The chemical problem here is that one antibody has to serve very different surfaces: a hydrophobic patch between helices, a polar rim around it, and an acidic tail ending in a leucine. The target is the terminase small subunit, possibly just one domain of it, and the binder is an Fv. All structures and changes in binding below are predictions, not measurements.

Target: MGNCEKNDWTKTKQYRNLKRFMIQDLENAGLNREPYLDMVGQYMAFWVQLQMLNQDINERGICVEYQNGNNQMGVTDNKSVAAAVRVNARMESILASLGYKARALKSGASAASGEDDEL

Starting design: VH: QVQLQQSGAEVKKPGESLKISCKGSGYDFALFDMGWVRQMPGKGLEWMGIINPSKSKTRYSPSFQGQVTISADKSISTAYMQWSSLKASDTAMYYCARIANNLFPTPFDRNHRYIAIWGQGTMVTVSS VL: DIQMTQSPSTLSASVGDRVTITCRASQSIFDDVAWYQQKPGKAPKLLIYQTEVLQSGVPSRFSGSESGTEFTLTISSLQPDDFATYYCQQEYKYLFTFGQGTKLEIK

In silico complex, binder last:
């Protein structure tokens, strides 16, 4: 997996703000203890992995060329796509265990005008 | 590798029509939005508009709404910009731009749009 | 309307200097900023996205930060290859807005 690159996503504003937000939610609900703190930690670790996987897919695409022999060239799936699907699914499971609903959270985070943002 | 190859330079007279192209290769063309950026000689970068090639949906910068037509043909992985009647003020470099996107967004993240892949540019000169 | 006011318009500096370029958003924005480098006759090149994340292959002497509505690109030790024009960019609902550009001249 190509996720040993130079960016440290744990030092980003997005990482800090998200982690702070999730911990604050636990505090407001009286749940800032184990196992809920561990779940936030796992979510953040997967979040970092997902950022690296998304970066790779943006740079290399969802299909990549490979050489499978001296005169054989082919195209195969970018392995980061399958990994991203698995990581995203685990993150959704953690959110469900913490009681979040993705629709409500996205609404609050997007703020601006919401429903006309799609192409 | 991911590449955007634009059509060649154009020299035109005012009133003429023009269609320039941007061919994407090395990636699934329909999965990424394509944008267009104008740069007038000696000036900065100006956003013109964007197309989702899968849905053929466009969104134009207010400054360019009604001035140009953006389109795409996903069967040949090509985006287009088209003028029905060129003006001398259309003299500029035109770049196509593949929009980076968060393909697996999380509920808390905004979709961060930026441009990592640029075409080489098409110079359009409009003069009498 | 979100405007990005970039300063300075032109900057002269020596090799080894620490250089900062700023962009101010006309209002509070939720979106992160990208920074581009453009050399004469070439397409822009992405340096930084999401305010502070380095694009692959960009030297670590480049960094980005923000404070309020002000966004900063920093080159910690200017190199001869850094002669170029720099642009900031924000995006909101598929409307991209670029700063006016900063021409960095090395002297």
């Amino acid at each position: 997996m190509g996720n040993c690159e130079k960016n440290d996503w744990t030092k980003t504003k997005q990482y800090r703000n998200l982690k702070r937000f999730m911990i604050q939610d636990l505090e407001n609900a009286g749940l800032n203890r184990e196992p809920y703190l561990d779940m936030v930690g796992q979510y953040m670790a997967f979040w970092v992995q997902l950022q690296m996987l998304n970066q790779d897919i943006n740079e290399r695409g969802i299909c990549v060329e490979y050489q499978n022999g001296n005169n054989q060239m082919g195209v195969t799936d970018n392995k980061s796509v399958a990994a991203a699907v698995r990581v995203n699914a685990r993150m959704e499971s953690i959110l469900a265990s913490l009681g979040y609903k993705a629709r409500a959270l996205k609404s609050g985070a997007s703020a601006a005008s919401g429903e006309d943002d799609e192409l | 590798q991911v590449q955007l190859q634009q059509s060649g330079a154009e020299v035109k007279k005012p009133g003429e029509s023009l269609k320039i192209s941007c061919k994407g290769s090395g990636y699934d063309f329909a999965l990424f939005d394509m944008g267009w950026v104008r740069q007038m000689p000696g000036k900065g970068l100006e956003w013109m508009g964007i197309i989702n090639p899968s849905k053929s949906k466009t969104r134009y910068s207010p400054s360019f709404q009604g001035q140009v037509t953006i389109s795409a043909d996903k069967s040949i992985s090509t985006a287009y910009m088209q003028w029905s009647s060129l003006k001398a003020s259309d003299t500029a470099m035109y770049y196509c731009a593949r929009i980076a996107n968060n393909l697996f967004p999380t509920p808390f993240d905004r979709n961060h749009r930026y441009i990592a892949i640029w075409g080489q540019g098409t110079m359009v000169t409009v003069s009498s | 309307d979100i405007q990005m006011t970039q300063s300075p318009s032109t900057l002269s500096a020596s090799v080894g200097d620490r250089v900062t370029i700023t962009c101010r958003a006309s209002q509070s924005i939720f979106d992160d900023v990208a920074w581009y480098q453009q050399k004469p006759g070439k397409a822009p090149k992405l340096l930084i996205y999401q305010t502070e994340v380095l694009q692959s292959g960009v030297p670590s002497r480049f960094s980005g930060s923000e404070s309020g509505t002000e966004f900063t690109l920093t080159i910690s030790s200017l190199q001869p290859d850094d002669f170029a024009t720099y642009y900031c960019q924000q995006e909101y609902k598929y409307l991209f807005t670029f700063g006016q550009g900063t021409k960095l001249e090395i002297k």

Binder residues carry HC or LC for heavy or light chain, and residues without a prefix are the target's. Numbering is sequential along each chain, with no antibody scheme applied. At the start, HC CDR3 covers the hydrophobic patch, LC CDR2 lies against the target's N-terminal region, and HC CDR2 and LC CDR3 hold the tail.

The first variant combines HC R113Y and LC K93W. Both original residues graze D117, and the lysine also brushes A112. If tested, this pair should come out behind the starting design. No reliable pose emerges, so there are no new contacts to read. Removing two positive charges beside an acidic tail may be the cost, though neither mutation is tested alone.

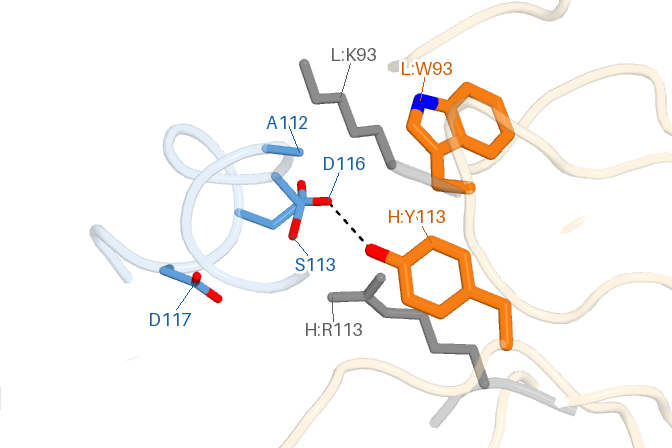
HC R113Y and LC K93W near A112, D116 and D117, with old side chains gray, new ones orange and target residues blue. In every panel, a dashed line is a polar contact in that particular model; the description keeps to bonds found in a majority of the models.

Next come HC R98S and HC F104L. The arginine hydrogen-bonds to the N58 backbone, and the phenylalanine sits against L50, I57, A84 and V85. In this model, the pair appears to leave the binder worse at binding. The pose is uncertain. Serine probably cannot reach as far as arginine, and leucine fills less space than a ring, so either could be responsible.

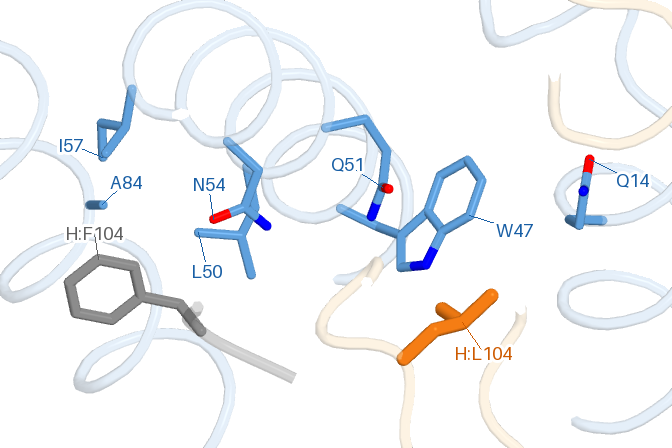
HC F104L, laid onto the earlier design's pose, near L50, I57 and A84.

LC Y94L changes a CDR3 tyrosine that rests on D117, E118 and L119 and hydrogen-bonds to the D117 backbone. Following this mutation, the Fv is predicted to bind more strongly, and the variant becomes the current lead. Leucine keeps all three packing partners without that bond. HC R113 now bonds to the D117 backbone and LC D31 meets K13, while HC R59 loses L119 and LC S56 loses its bond to Q55. Perhaps the smaller side chain lets the tail settle closer to HC R113.

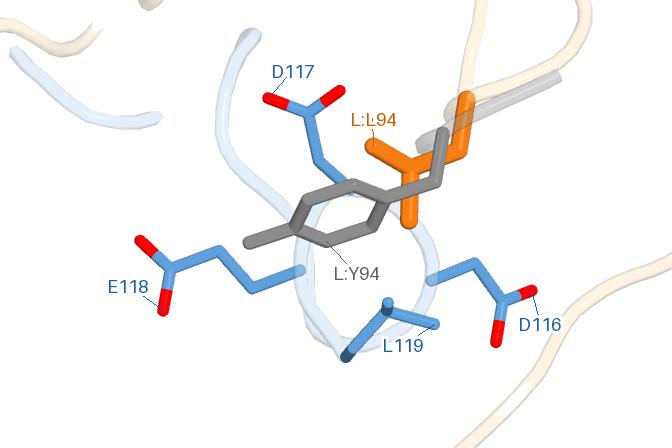
LC Y94L beside the tail residues D116 to L119.

HC P107I replaces a CDR3 proline that touches L95 and L105. The predicted verdict is a loss against the current lead. The model cannot place this variant with confidence. Isoleucine is amply hydrophobic, so my guess is that proline's compact ring and restricted backbone help shape the loop.

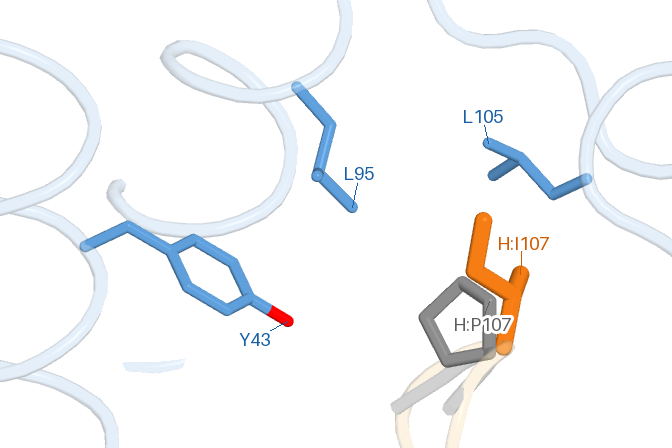
HC P107I near Y43, L95 and L105.

HC F104M returns to the ring that starts out against L50, I57, A84 and V85. With methionine there, predicted affinity falls sharply. There is no dependable pose, but this time the mutation stands alone. Together with the earlier leucine variant, it suggests that this spot wants a broad, rigid ring as well as hydrophobicity.

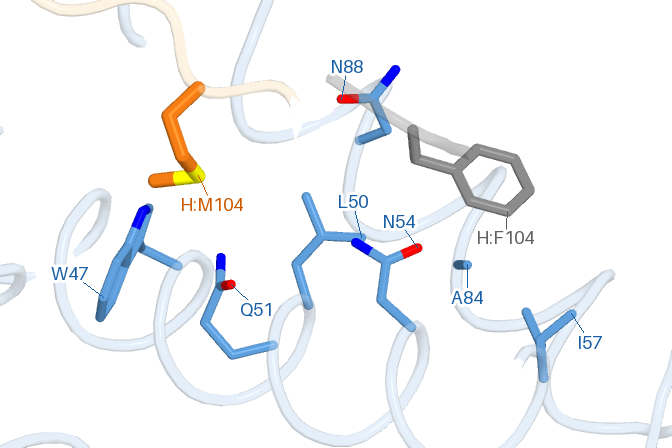
HC F104M, laid onto the earlier design's pose, near L50, I57, A84 and N88.

HC N52D comes paired with HC N111R. The first asparagine contacts L119, and the second only skims D117 and E118. If tested, this variant should land far behind the current lead. Its pose is unresolved. Aspartate next to an acidic tail could be repelled, but the arginine's share cannot be separated out.

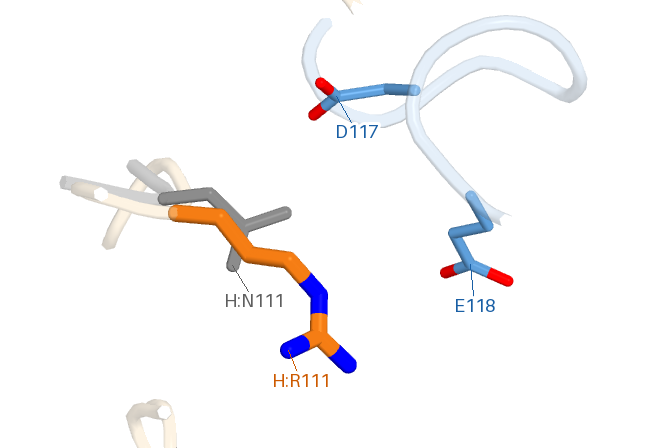
HC N111R beside D117 and E118.

HC L103Y alters a CDR3 leucine that leans on I57. In this model, it appears to make the Fv much worse at binding. No trustworthy pose shows why, although a longer, polar-tipped ring may not fit where leucine does.

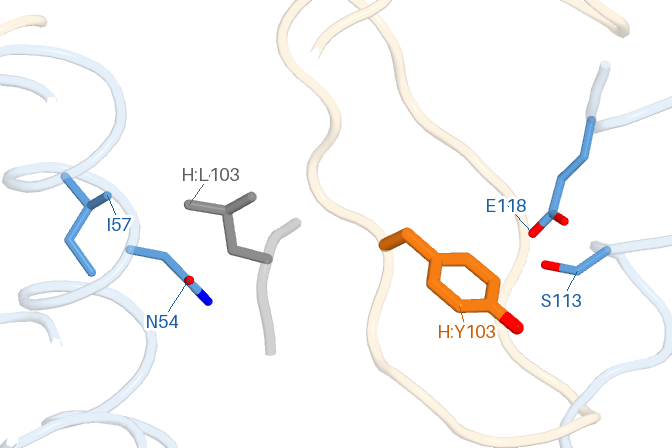
HC L103Y, laid onto the earlier design's pose, near N54 and I57.

LC Y49F removes the hydroxyl from a framework tyrosine that, in the current lead, lies against W9 and hydrogen-bonds to Q55. Following the change, modelled binding is stronger, and this becomes the current lead, with LC Y94L retained. The ring keeps W9 and now packs against Q55, while LC D31 loses its packing and salt bridge with K13. The ring seems to be what matters. A hydroxyl has to shed water to enter an interface, and its bond may not have repaid that cost.

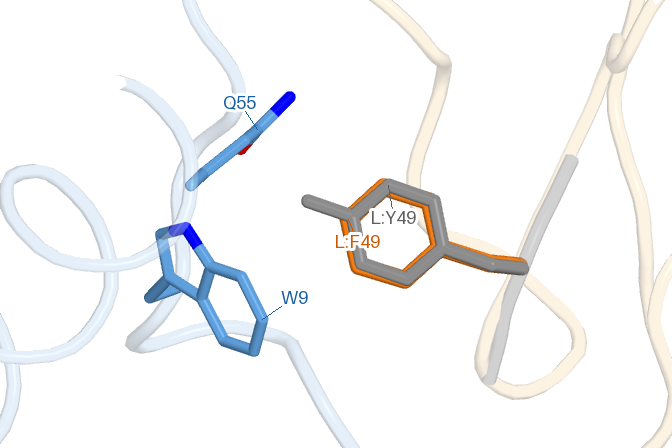
LC Y49F next to W9 and Q55.

LC V53N and LC Q55N both lie in CDR2. The valine touches N7 and W9, and the glutamine both contacts and hydrogen-bonds to E59. The computed verdict on the pair is a loss. LC N53 keeps both neighbours, but LC N55 hardly reaches E59, plausibly because it is one carbon shorter. The backbone bond from LC L54 to N7 also goes, as does the contact between LC L94 and E118.

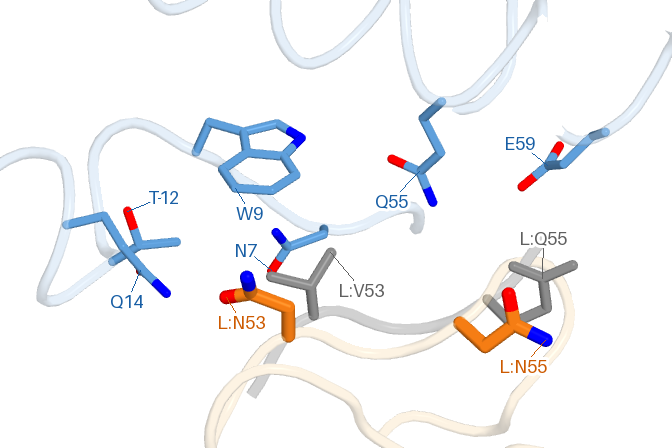
LC V53N and LC Q55N near N7, W9 and E59.

LC V53N by itself changes only the valine against N7 and W9. With this mutation, the expected affinity falls below the current lead's. Asparagine keeps W9 but loses N7. A polar amide is probably a poorer partner for tryptophan than valine is, which fits both variants carrying it.

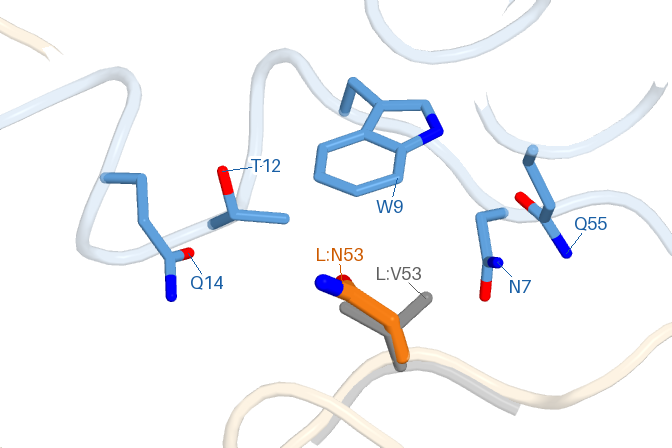
LC V53N near N7 and W9.

HC A116N arrives with LC L54F. The alanine, in CDR3, has no consistent target contact, and the leucine, in CDR2, bonds to N7 through its backbone. If tested, this pair should finish far ahead of the current lead, so both mutations are carried forward. HC N116 hydrogen-bonds to the N58 backbone. LC F54 keeps the N7 bond, packs against that residue and adds a backbone bond to Q55. Elsewhere, HC D33 picks up L119 and LC E52 loses its bond to the K13 backbone. Both mutations appear to extend the interface, and neither can take sole credit.

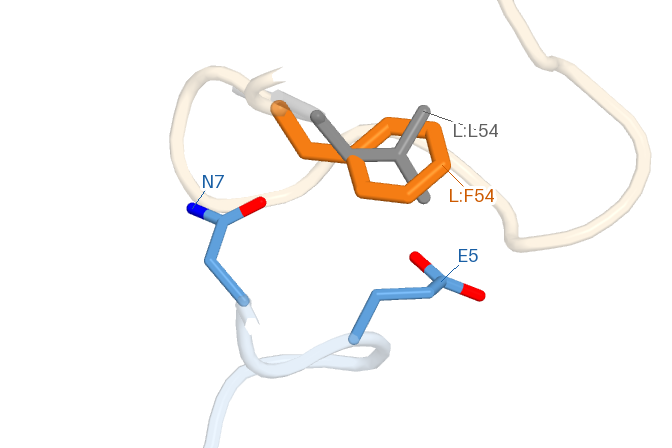
LC L54F beside E5 and N7.

HC D109T is combined with HC N111R. In the current lead, the aspartate hydrogen-bonds to Q14 and W47, and the asparagine has no lasting contact. In this model, the pair appears to weaken binding. Threonine keeps only the W47 bond, and the arginine just grazes D117 and E118. The HC R110 backbone picks up Q14, but HC N102 loses N54 and N58, and HC D33 loses L119. A carboxylate may bridge two donors better than a hydroxyl can, though the mutations are confounded.

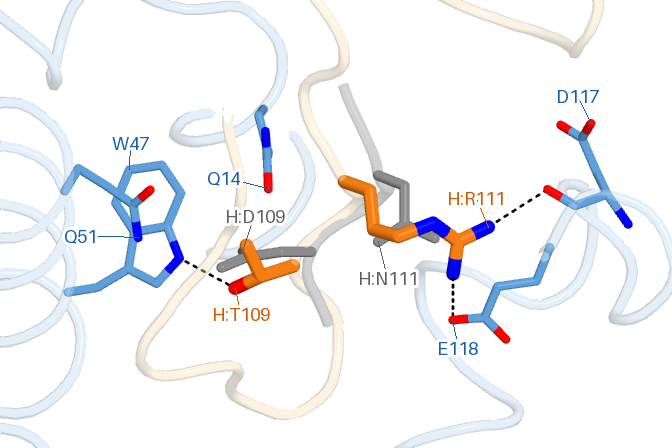
HC D109T and HC N111R near Q14, W47, D117 and E118.

HC D33Y changes the CDR1 aspartate touching L119, again alongside HC N111R at its unengaged position. Following these mutations, the Fv is predicted to bind about as strongly as before, so the current lead stays. Tyrosine keeps L119 and bonds to its backbone, and the arginine forms a salt bridge with E118. HC N52 takes over an L119 backbone bond from HC K55, and HC R59 gains L119 and replaces HC R113 in a salt bridge with D117. LC Q50 loses W9. The tail seems largely to be trading partners.

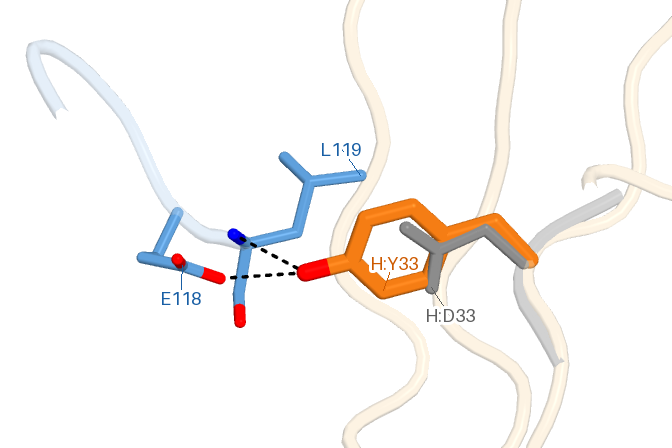
HC D33Y beside E118 and L119.

HC F108M is also paired with the mutation of that idle asparagine, HC N111R. The phenylalanine nestles among L18, F21, Y43, L95, Y100 and L105. The modelled verdict is a loss. Methionine exchanges Y43 for M22, and the arginine again bridges to E118. HC F104 gains N88 and HC T106 bonds to Y43, but HC N102 loses N54 and N58, and HC D33 loses L119. This aromatic-lined pocket probably prefers a ring, although the arginine could contribute.

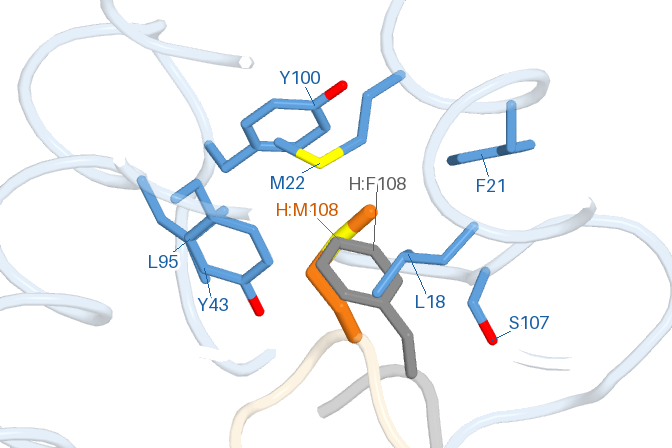
HC F108M among L18, F21, M22, Y43, L95 and Y100.

The best design overall carries LC Y94L, LC Y49F, LC L54F and HC A116N. It is predicted to bind far better than the start, with moderate confidence in the modelled interface.

Final design: VH: QVQLQQSGAEVKKPGESLKISCKGSGYDFALFDMGWVRQMPGKGLEWMGIINPSKSKTRYSPSFQGQVTISADKSISTAYMQWSSLKASDTAMYYCARIANNLFPTPFDRNHRYINIWGQGTMVTVSS VL: DIQMTQSPSTLSASVGDRVTITCRASQSIFDDVAWYQQKPGKAPKLLIFQTEVFQSGVPSRFSGSESGTEFTLTISSLQPDDFATYYCQQEYKLLFTFGQGTKLEIK

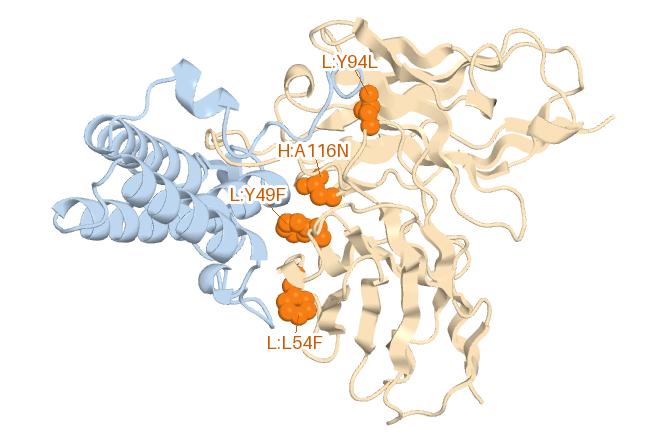
The final complex, with the target pale blue, the binder pale orange and the side chains that differ from the start as orange spheres.

For this target, the predictions favor keeping the hydrophobic stretch of HC CDR3 intact: leucine at HC 103 against I57, phenylalanine at HC 104 against I57, V81, A84 and V85, proline at HC 107 and, less conclusively, phenylalanine at HC 108. Around W9 they favor nonpolar side chains, namely LC F49 and LC V53. On the rim, the best model uses HC R98 and HC N116 to bond to the N58 backbone, HC D109 to bridge Q14 and W47, and LC F54 to cover N7, though none of these is tested alone. At the tail, leucine is preferred over tyrosine at LC 94, with HC R113 nearby to pair with D117.

They argue against flexible replacements for the CDR3 rings, tyrosine at HC 103, isoleucine at HC 107 and an amide at LC 53. More tentatively, they discourage making the binder more negative near the tail. Extra positive charge is no sure help either, since no variant with HC N111R is predicted to improve binding, even when its salt bridge forms.